Reshaping a minibinder against a Rhodobacterales DUF3572 protein

The binder covers a mostly helical surface on a DUF3572 domain-containing protein from Rhodobacterales. At one end lies a hydrophobic patch of leucine, isoleucine and phenylalanine. An asparagine and a serine offer hydrogen bonds in the middle, and at the other end a tyrosine and a valine sit among charged residues.

Target sequence: MKNKEYAEVKALEALNWLSKNPDRLADFLHLNGASISDIFERSKDPEFLVFIIEYCLSSDEIAIECSYALSIKPEELMEILSLLPGGDSYNWT

Starting binder, 74 residues: SFFNFNMDIEEIMKQAKDDKPEVIELLEKYLDEQEDELEELIKEGDNSEEHEIEIFQVLTIIRTIEVLLKMVKN

The two are predicted to dock like this:
Amino acid sequence: MKNKEYAEVKALEALNWLSKNPDRLADFLHLNGASISDIFERSKDPEFLVFIIEYCLSSDEIAIECSYALSIKPEELMEILSLLPGGDSYNWT
Amino acid sequence: SFFNFNMDIEEIMKQAKDDKPEVIELLEKYLDEQEDELEELIKEGDNSEEHEIEIFQVLTIIRTIEVLLKMVKN
């Protein structure tokens, strides 16, 4: 059964994938106005994990790359987002 | 310092249903190994961006193992 902890593990896997993908990591940092050192402290907060999944959903290309790295289907990223604390209350436009 | 732990959540949870204490012991061992790696990285005192990313990667793995332990113990 997929639950909150499952979604947290998947979001942390996405963060690890970002750390191994310099172009995507730089893109993510720029969009969030963050440094590498800031990201780890923020990752202790479930709301930050939501930002990671939202980044992966920000374009079809990123969603495909991320989901491939996580061994999931791209549509599962939305499911992961909905399971994270605060994910279903976020209104992305 | 290459991390080669292959974390398949579904397989870990399946094995935990069969032998929970064994999975907890394995995850705690991996956690200890990552915490030792983190300590070594911090002691190096290198201020390069590559070093910061290396520390970040280990911290992310530690956090992942901590969440996995929570899942298995619950």
């Amino acid at each position: 059964m997929k639950n909150k902890e499952y979604a947290e593990v998947k979001a942390l896997e996405a963060l690890n994938w970002l750390s191994k993908n310099p172009d995507r990591l730089a893109d993510f940092l720029h969009l969030n106005g963050a440094s590498i050192s800031d990201i780890f402290e923020r990752s202790k907060d479930p709301e930050f994990l939501v930002f990671i999944i939202e980044y992966c959903l920000s374009s079809d290309e990123i969603a495909i790359e991320c989901s491939y790295a996580l061994s999931i289907k791209p549509e599962e990223l939305m499911e992961i987002l909905s399971l994270l604390p605060g994910g279903d209350s976020y209104n992305w436009t | 310092s290459f991390f080669n732990f292959n974390m398949d959540i579904e397989e870990i949870m399946k094995q935990a249903k069969d032998d929970k204490p064994e999975v907890i012991e394995l995850l705690e061992k991996y956690l200890d190994e990552q915490e030792d790696e983190l300590e070594e990285l911090i002691k190096e005192g290198d201020n390069s961006e590559e070093h910061e990313i290396e520390i970040f990667q280990v911290l992310t793995i530690i956090r992942t193992i901590e969440v996995l332990l929570k899942m298995v113990k619950n």

Every structure and every effect on binding described here is computed, not measured.

The binder's third helix runs along this surface, from F56 on the hydrophobic patch to M71 beside target E5 and Y6, while its first helix contributes I9. Each variant is made from, and compared with, the best design so far, called the parent sequence. Substitutions always refer to binder residues.

1. F56→L/M71→Y. Binder F56 lies against target L15, S19, I36, I39 and F40, and M71 meets target E5 and Y6. The predicted effect is positive, and both substitutions enter the parent sequence. The leucine retains target L15, S19 and I39, while the tyrosine rests on target E5 and hydrogen-bonds to N3. An easier fit on the patch or the added polar contact could be responsible, but the pair cannot be separated.

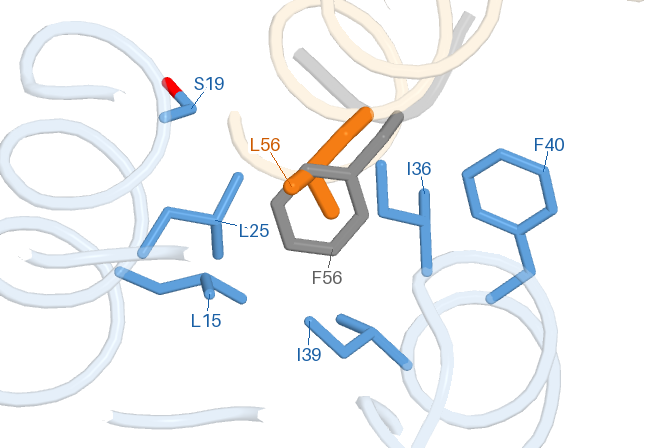
F56→L among target L15, S19, L25, I36, I39 and F40, with the old side chain gray, the new one orange and target residues blue. Each close-up shows one of several predicted models, with close polar atoms joined by dashes; only those that persist from model to model count as bonds in the text.

2. V67→A. This third-helix valine touches target E5, E8 and V9. Predicted affinity is higher, so the alanine is carried forward. It contacts only target V9, but the first helix gains contacts: binder I9 reaches target E13, binder E10 forms a salt bridge with target K10, and binder M13 meets target Y6. Removing bulk probably lets both helices settle against the surface, and alanine also suits a helix better than valine does.

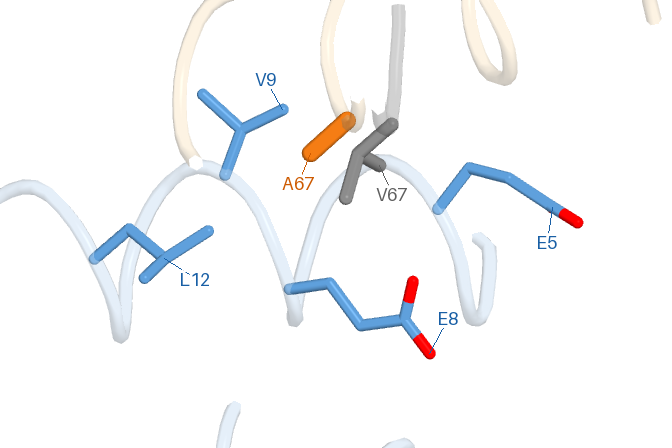
V67→A beside target E5, E8, V9 and L12.

3. V23→A/T60→S. Binder V23, in the second helix, has no lasting target contact, whereas T60 sits mid-interface on target L15 and N16. The pair raises predicted affinity and joins the parent sequence. Serine keeps both contacts and adds a hydrogen bond to target N16. That bond is a plausible cause, although A23, still off the interface, could act through the binder's fold.

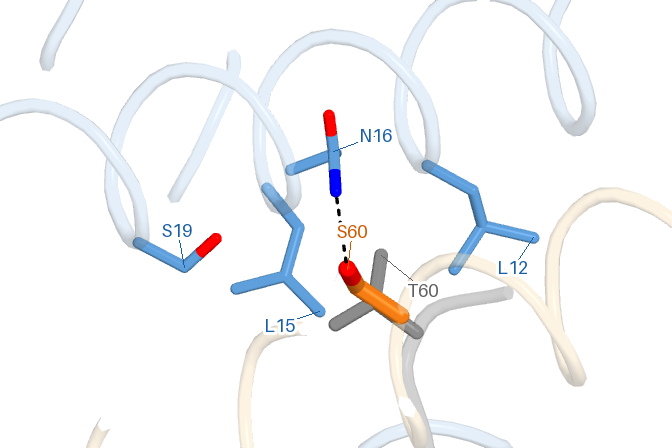
T60→S near target L12, L15, N16 and S19.

4. F3→Y/Q57→E. Binder F3, in a loop, grazes target K20, and Q57, in the third helix, lies on target S19 and hydrogen-bonds to its backbone. Predicted affinity is about the same, and the parent sequence stands. Y3 makes no steady contact, while E57 stays against target S19 without the hydrogen bond, which suggests that this bond is dispensable.

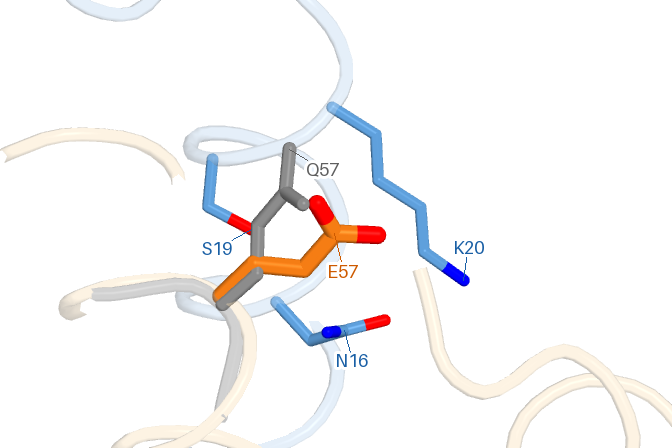
Q57→E facing target N16, S19 and K20.

5. E10→M/L56→F. Binder E10 pairs with target K10, close to the like-charged E13. In the current parent sequence, L56 contacts target S19, L25, I36, I39 and F40. The predicted effect is strongly negative, and neither substitution is kept. Methionine only brushes target K10, and phenylalanine gains target L15 but loses F40. The missing salt bridge, a poorer fit of the ring, or both may account for the drop.

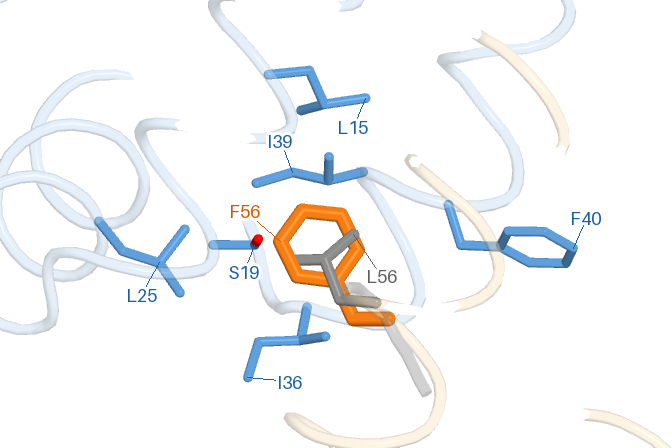
L56→F among target L15, S19, L25, I36, I39 and F40.

6. I53→L/A67→L. Both lie in the third helix, I53 against target L25 and A67 against target V9. Predicted affinity falls far below that of the parent sequence, which is retained. L53 touches target P22 instead, L67 reaches target E8 as well as V9, and binder I9 and E10 lose their partners. This fits the idea from variant 2 that bulk at 67 holds the first helix away, though position 53 may share the blame.

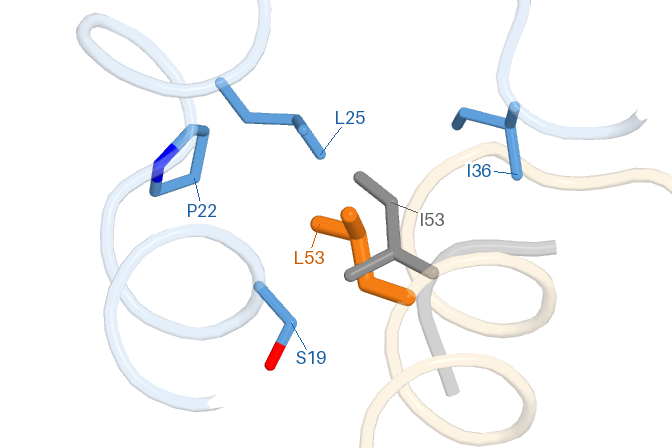
I53→L near target S19, P22, L25 and I36.

7. L56→Y/R63→I. Binder L56 occupies the hydrophobic patch. Two turns along, R63 lies against target L12, S43 and K44 and hydrogen-bonds to S43. With much lower predicted affinity, this variant is set aside. The binder shifts, placing the tyrosine on target L25 and L29 and the isoleucine on target L15, S43 and F48. A large, polar-tipped ring may not fit the original site, and isoleucine cannot replace arginine's hydrogen bond.

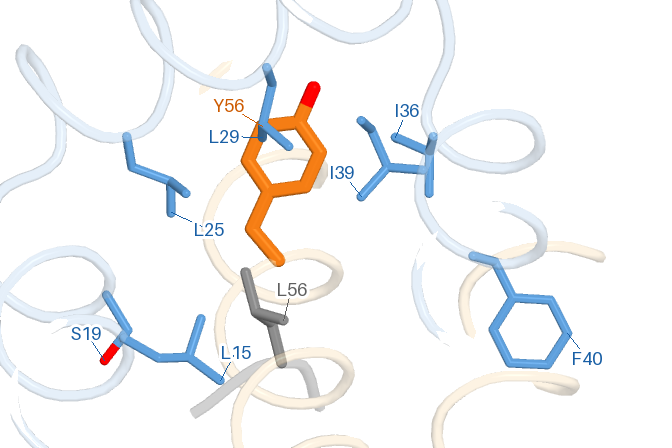
L56→Y with target L25, L29, I36, I39 and F40.

8. N6→A/S60→T. Binder N6, in the first helix, makes no steady target contact, and S60 touches target L15 and hydrogen-bonds to N16. The predicted effect is negative, so the parent sequence stays. A6 remains off the interface, while threonine touches both target residues without the bond. Together with variant 3, this suggests that serine is better placed than threonine to bond here, though each comparison includes a second substitution.

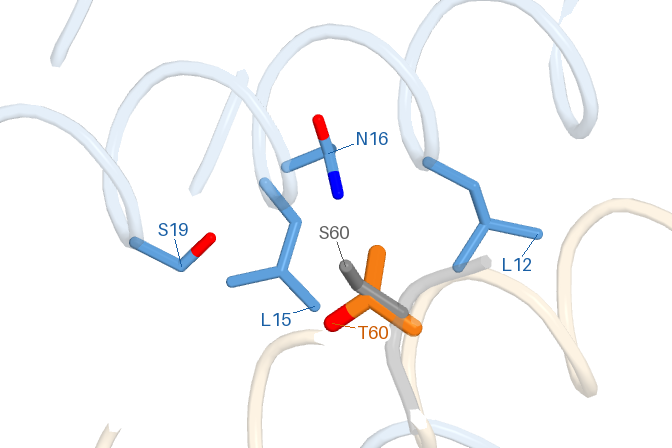
S60→T beside target L12, L15, N16 and S19.

9. Q57→N/Y71→Q. Binder Q57 bonds to the backbone of target S19, and Y71 now rests on target E5 and Y6. Predicted affinity drops sharply, and the variant is discarded. Asparagine still bonds to target S19, but glutamine keeps only target E5. The binder also loses the E10 salt bridge and the contact of M13 with target Y6, so the ring at 71 may help seat this whole end.

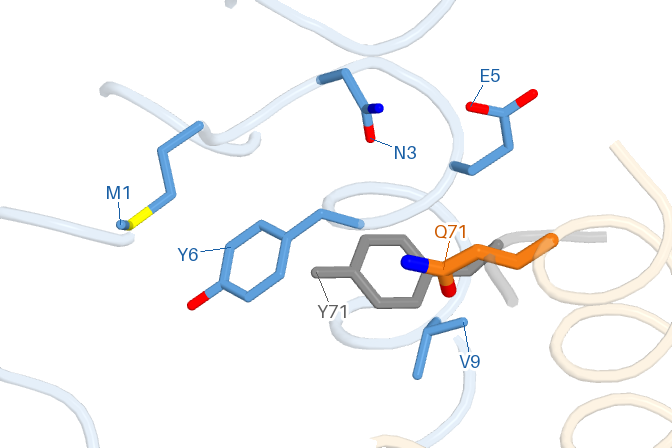
Y71→Q near target N3, E5, Y6 and V9.

10. Q57→H/S60→L. These binder residues hydrogen-bond to target S19 and N16, respectively. The predicted effect is roughly neutral, leaving the parent sequence in place. Histidine bonds to target S19 and touches K20, leucine contacts target L15, N16 and I39, and binder T64 takes over bonding to target N16. Position 60 can therefore hold a larger residue, perhaps because the new contacts offset losses such as that between binder I53 and target L25.

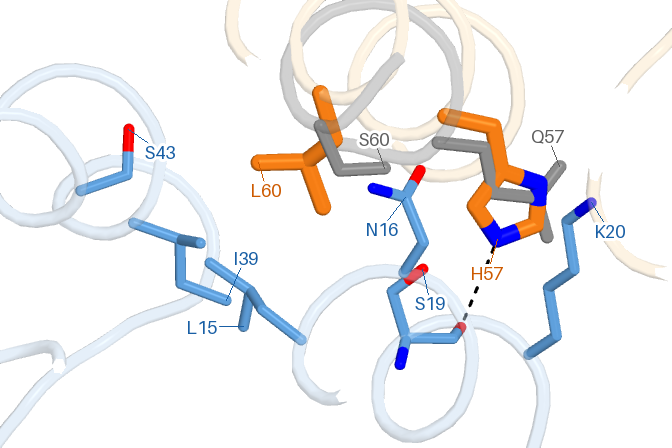
Q57→H/S60→L with target L15, N16, S19, K20 and I39.

11. F2→L/I9→A. Binder F2, in a loop, lightly touches target N16 and K20, and I9 leans on target E13. Predicted affinity hardly changes, and the pair is not adopted. L2 has no steady contact. A9 stays on target E13 and adds a hydrogen bond through its own backbone, while binder E10 bonds to target Y6. Neither of the original large side chains appears essential.

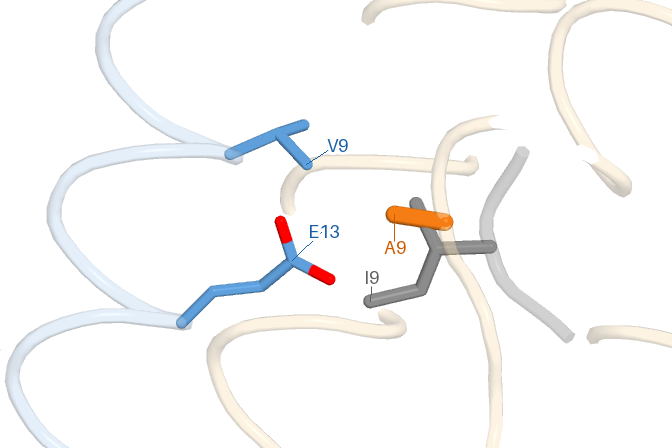
I9→A beside target V9 and E13.

12. Q57→M/R63→A. Binder Q57 bonds to target S19, and R63 spans target L12, S43 and K44. A large negative predicted effect rules out this variant. The binder moves, with methionine on target S19, K20 and P22 and alanine on target I39 and F40, and binder E10 leaves target K10. As in variant 7, replacing R63 accompanies a shift, hinting that the arginine holds the helix in register.

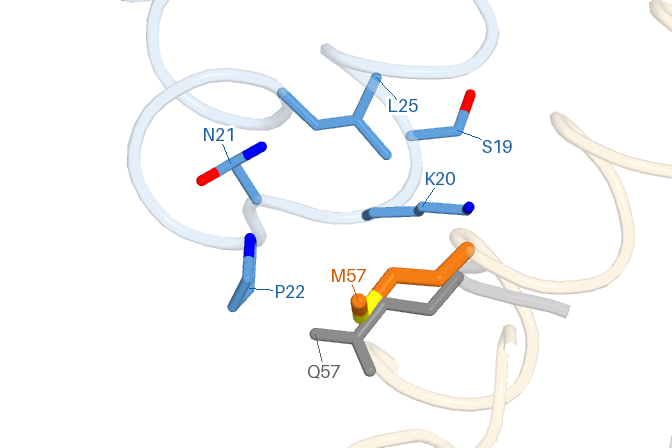
Q57→M near target S19, K20 and P22, with the old binder laid onto the new pose.

13. I9→R/K70→H. Binder I9 touches target E13, and K70, late in the third helix, forms a salt bridge with target E8. Predicted affinity is far lower, and the parent sequence is kept. Arginine pairs with target E13 but also approaches the positive K10, while histidine merely grazes target E5. The salt bridges of binder E10 and K70 both disappear, which probably outweighs the new one.

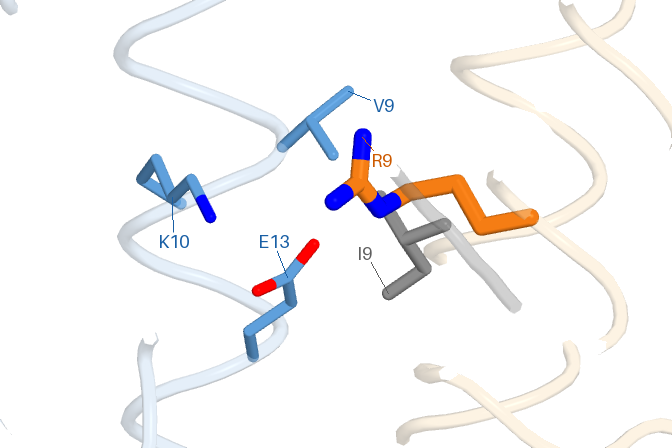
I9→R facing target V9, K10 and E13.

14. Q57→K/L59→V. Binder Q57 bonds to target S19, and nearby L59 rests on target F40. There is little change in predicted affinity, so neither is carried forward. Lysine lies along target S19 and K20 without the hydrogen bond, valine still reaches target F40, and binder R63 gains a bond to the backbone of that phenylalanine. Preserved packing may explain the tolerance.

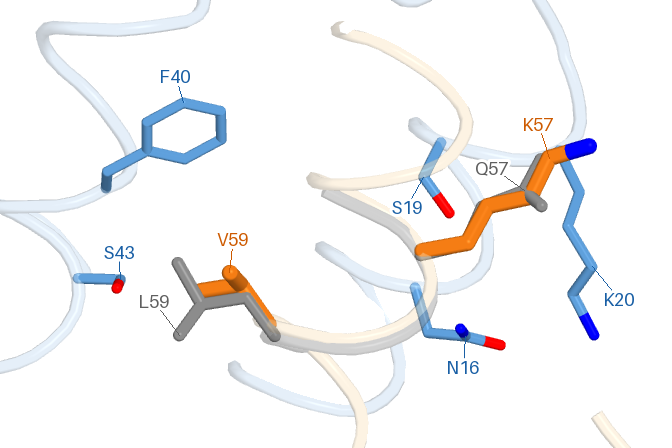
Q57→K/L59→V with target S19, K20, F40 and S43.

15. E52→I/Q57→H. Binder E52, early in the third helix, touches target I36, and Q57 engages target S19. Predicted affinity is lower, and the pair is dropped. Isoleucine still meets target I36, while histidine bonds to target N16 and S19 and touches K20. These contacts do not explain the loss. Histidine is tolerated in variant 10, which casts some suspicion on E52→I.

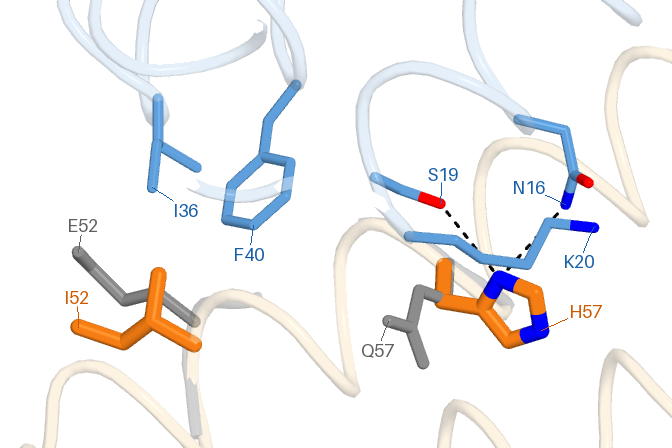
E52→I/Q57→H with target N16, S19, K20 and I36.

16. M13→K/L56→I. Binder M13 covers target Y6 and V9 from the first helix, and L56 sits on the hydrophobic patch. The predicted effect is strongly negative, and the parent sequence remains. Lysine finds no steady partner, and isoleucine holds target I36, I39 and F40 but loses S19 and L25. A charge likely suits methionine's nonpolar site poorly, and branching next to the backbone may limit isoleucine's reach.

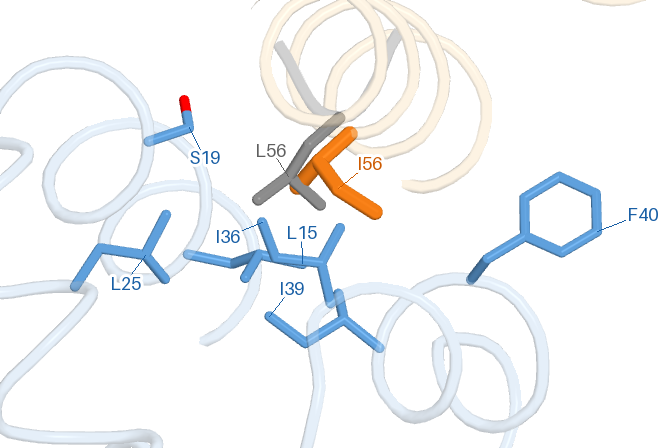
L56→I among target S19, L25, I36, I39 and F40.

17. I55→N/Y71→N. Toward opposite ends of the third helix, I55 rests on target F40 and Y71 on target E5 and Y6. Predicted affinity comes out much lower, so both substitutions are rejected. N55 still meets target F40, but N71 only skims its partners. The E10 salt bridge and the contact of binder M13 with target Y6 vanish, as in variant 9. The repetition implicates the lost tyrosine, although an amide against phenylalanine may also be costly.

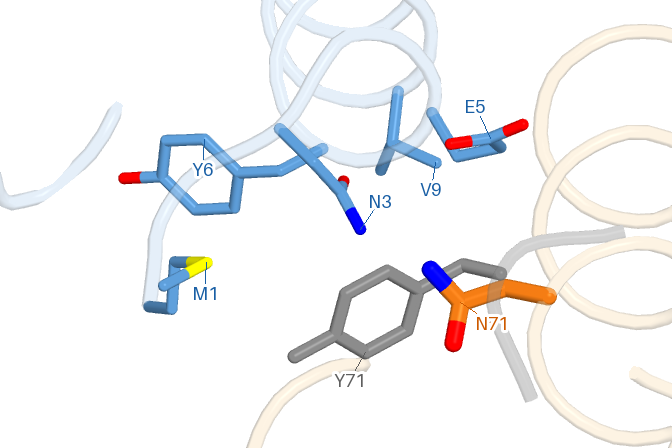
Y71→N near target N3, E5, Y6 and V9.

The best design overall is variant 3, which carries V23→A/F56→L/T60→S/V67→A/M71→Y. Its predicted affinity is far higher than that of the starting binder, and its interface is modelled with confidence.

Final sequence: SFFNFNMDIEEIMKQAKDDKPEAIELLEKYLDEQEDELEELIKEGDNSEEHEIEILQVLSIIRTIEALLKYVKN

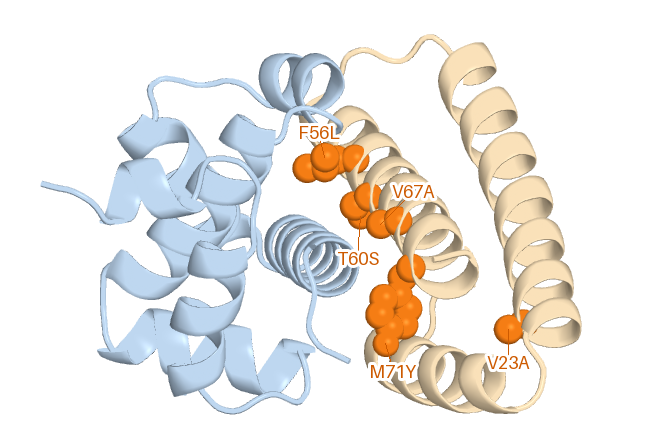
The final complex, with the target pale blue, the binder pale orange and the side chains that differ from the start as orange spheres.

The predictions favor a binder whose third helix carries the interface, with support from the first. On the target's hydrophobic patch they favor leucine at binder position 56, flanked by nonpolar residues at 53, 55 and 59. In the middle, they favor serine over threonine at 60, bonding to target N16, and arginine at 63, reaching target S43. At the far end they favor a small alanine at 67 over target V9, tyrosine at 71 and methionine at 13 around target Y6, and binder E10 and K70 opposite target K10 and E8. Position 57 accepts several polar side chains, and position 9 accepts alanine.

The changes to avoid, by these predictions, are aromatic or beta-branched residues at 56, bulk at 67, amides at 71, positive charges at 9 or 13, and loss of R63, the salt bridges or possibly E52. Only V67→A is tested alone, so the other preferences are inferences from paired substitutions.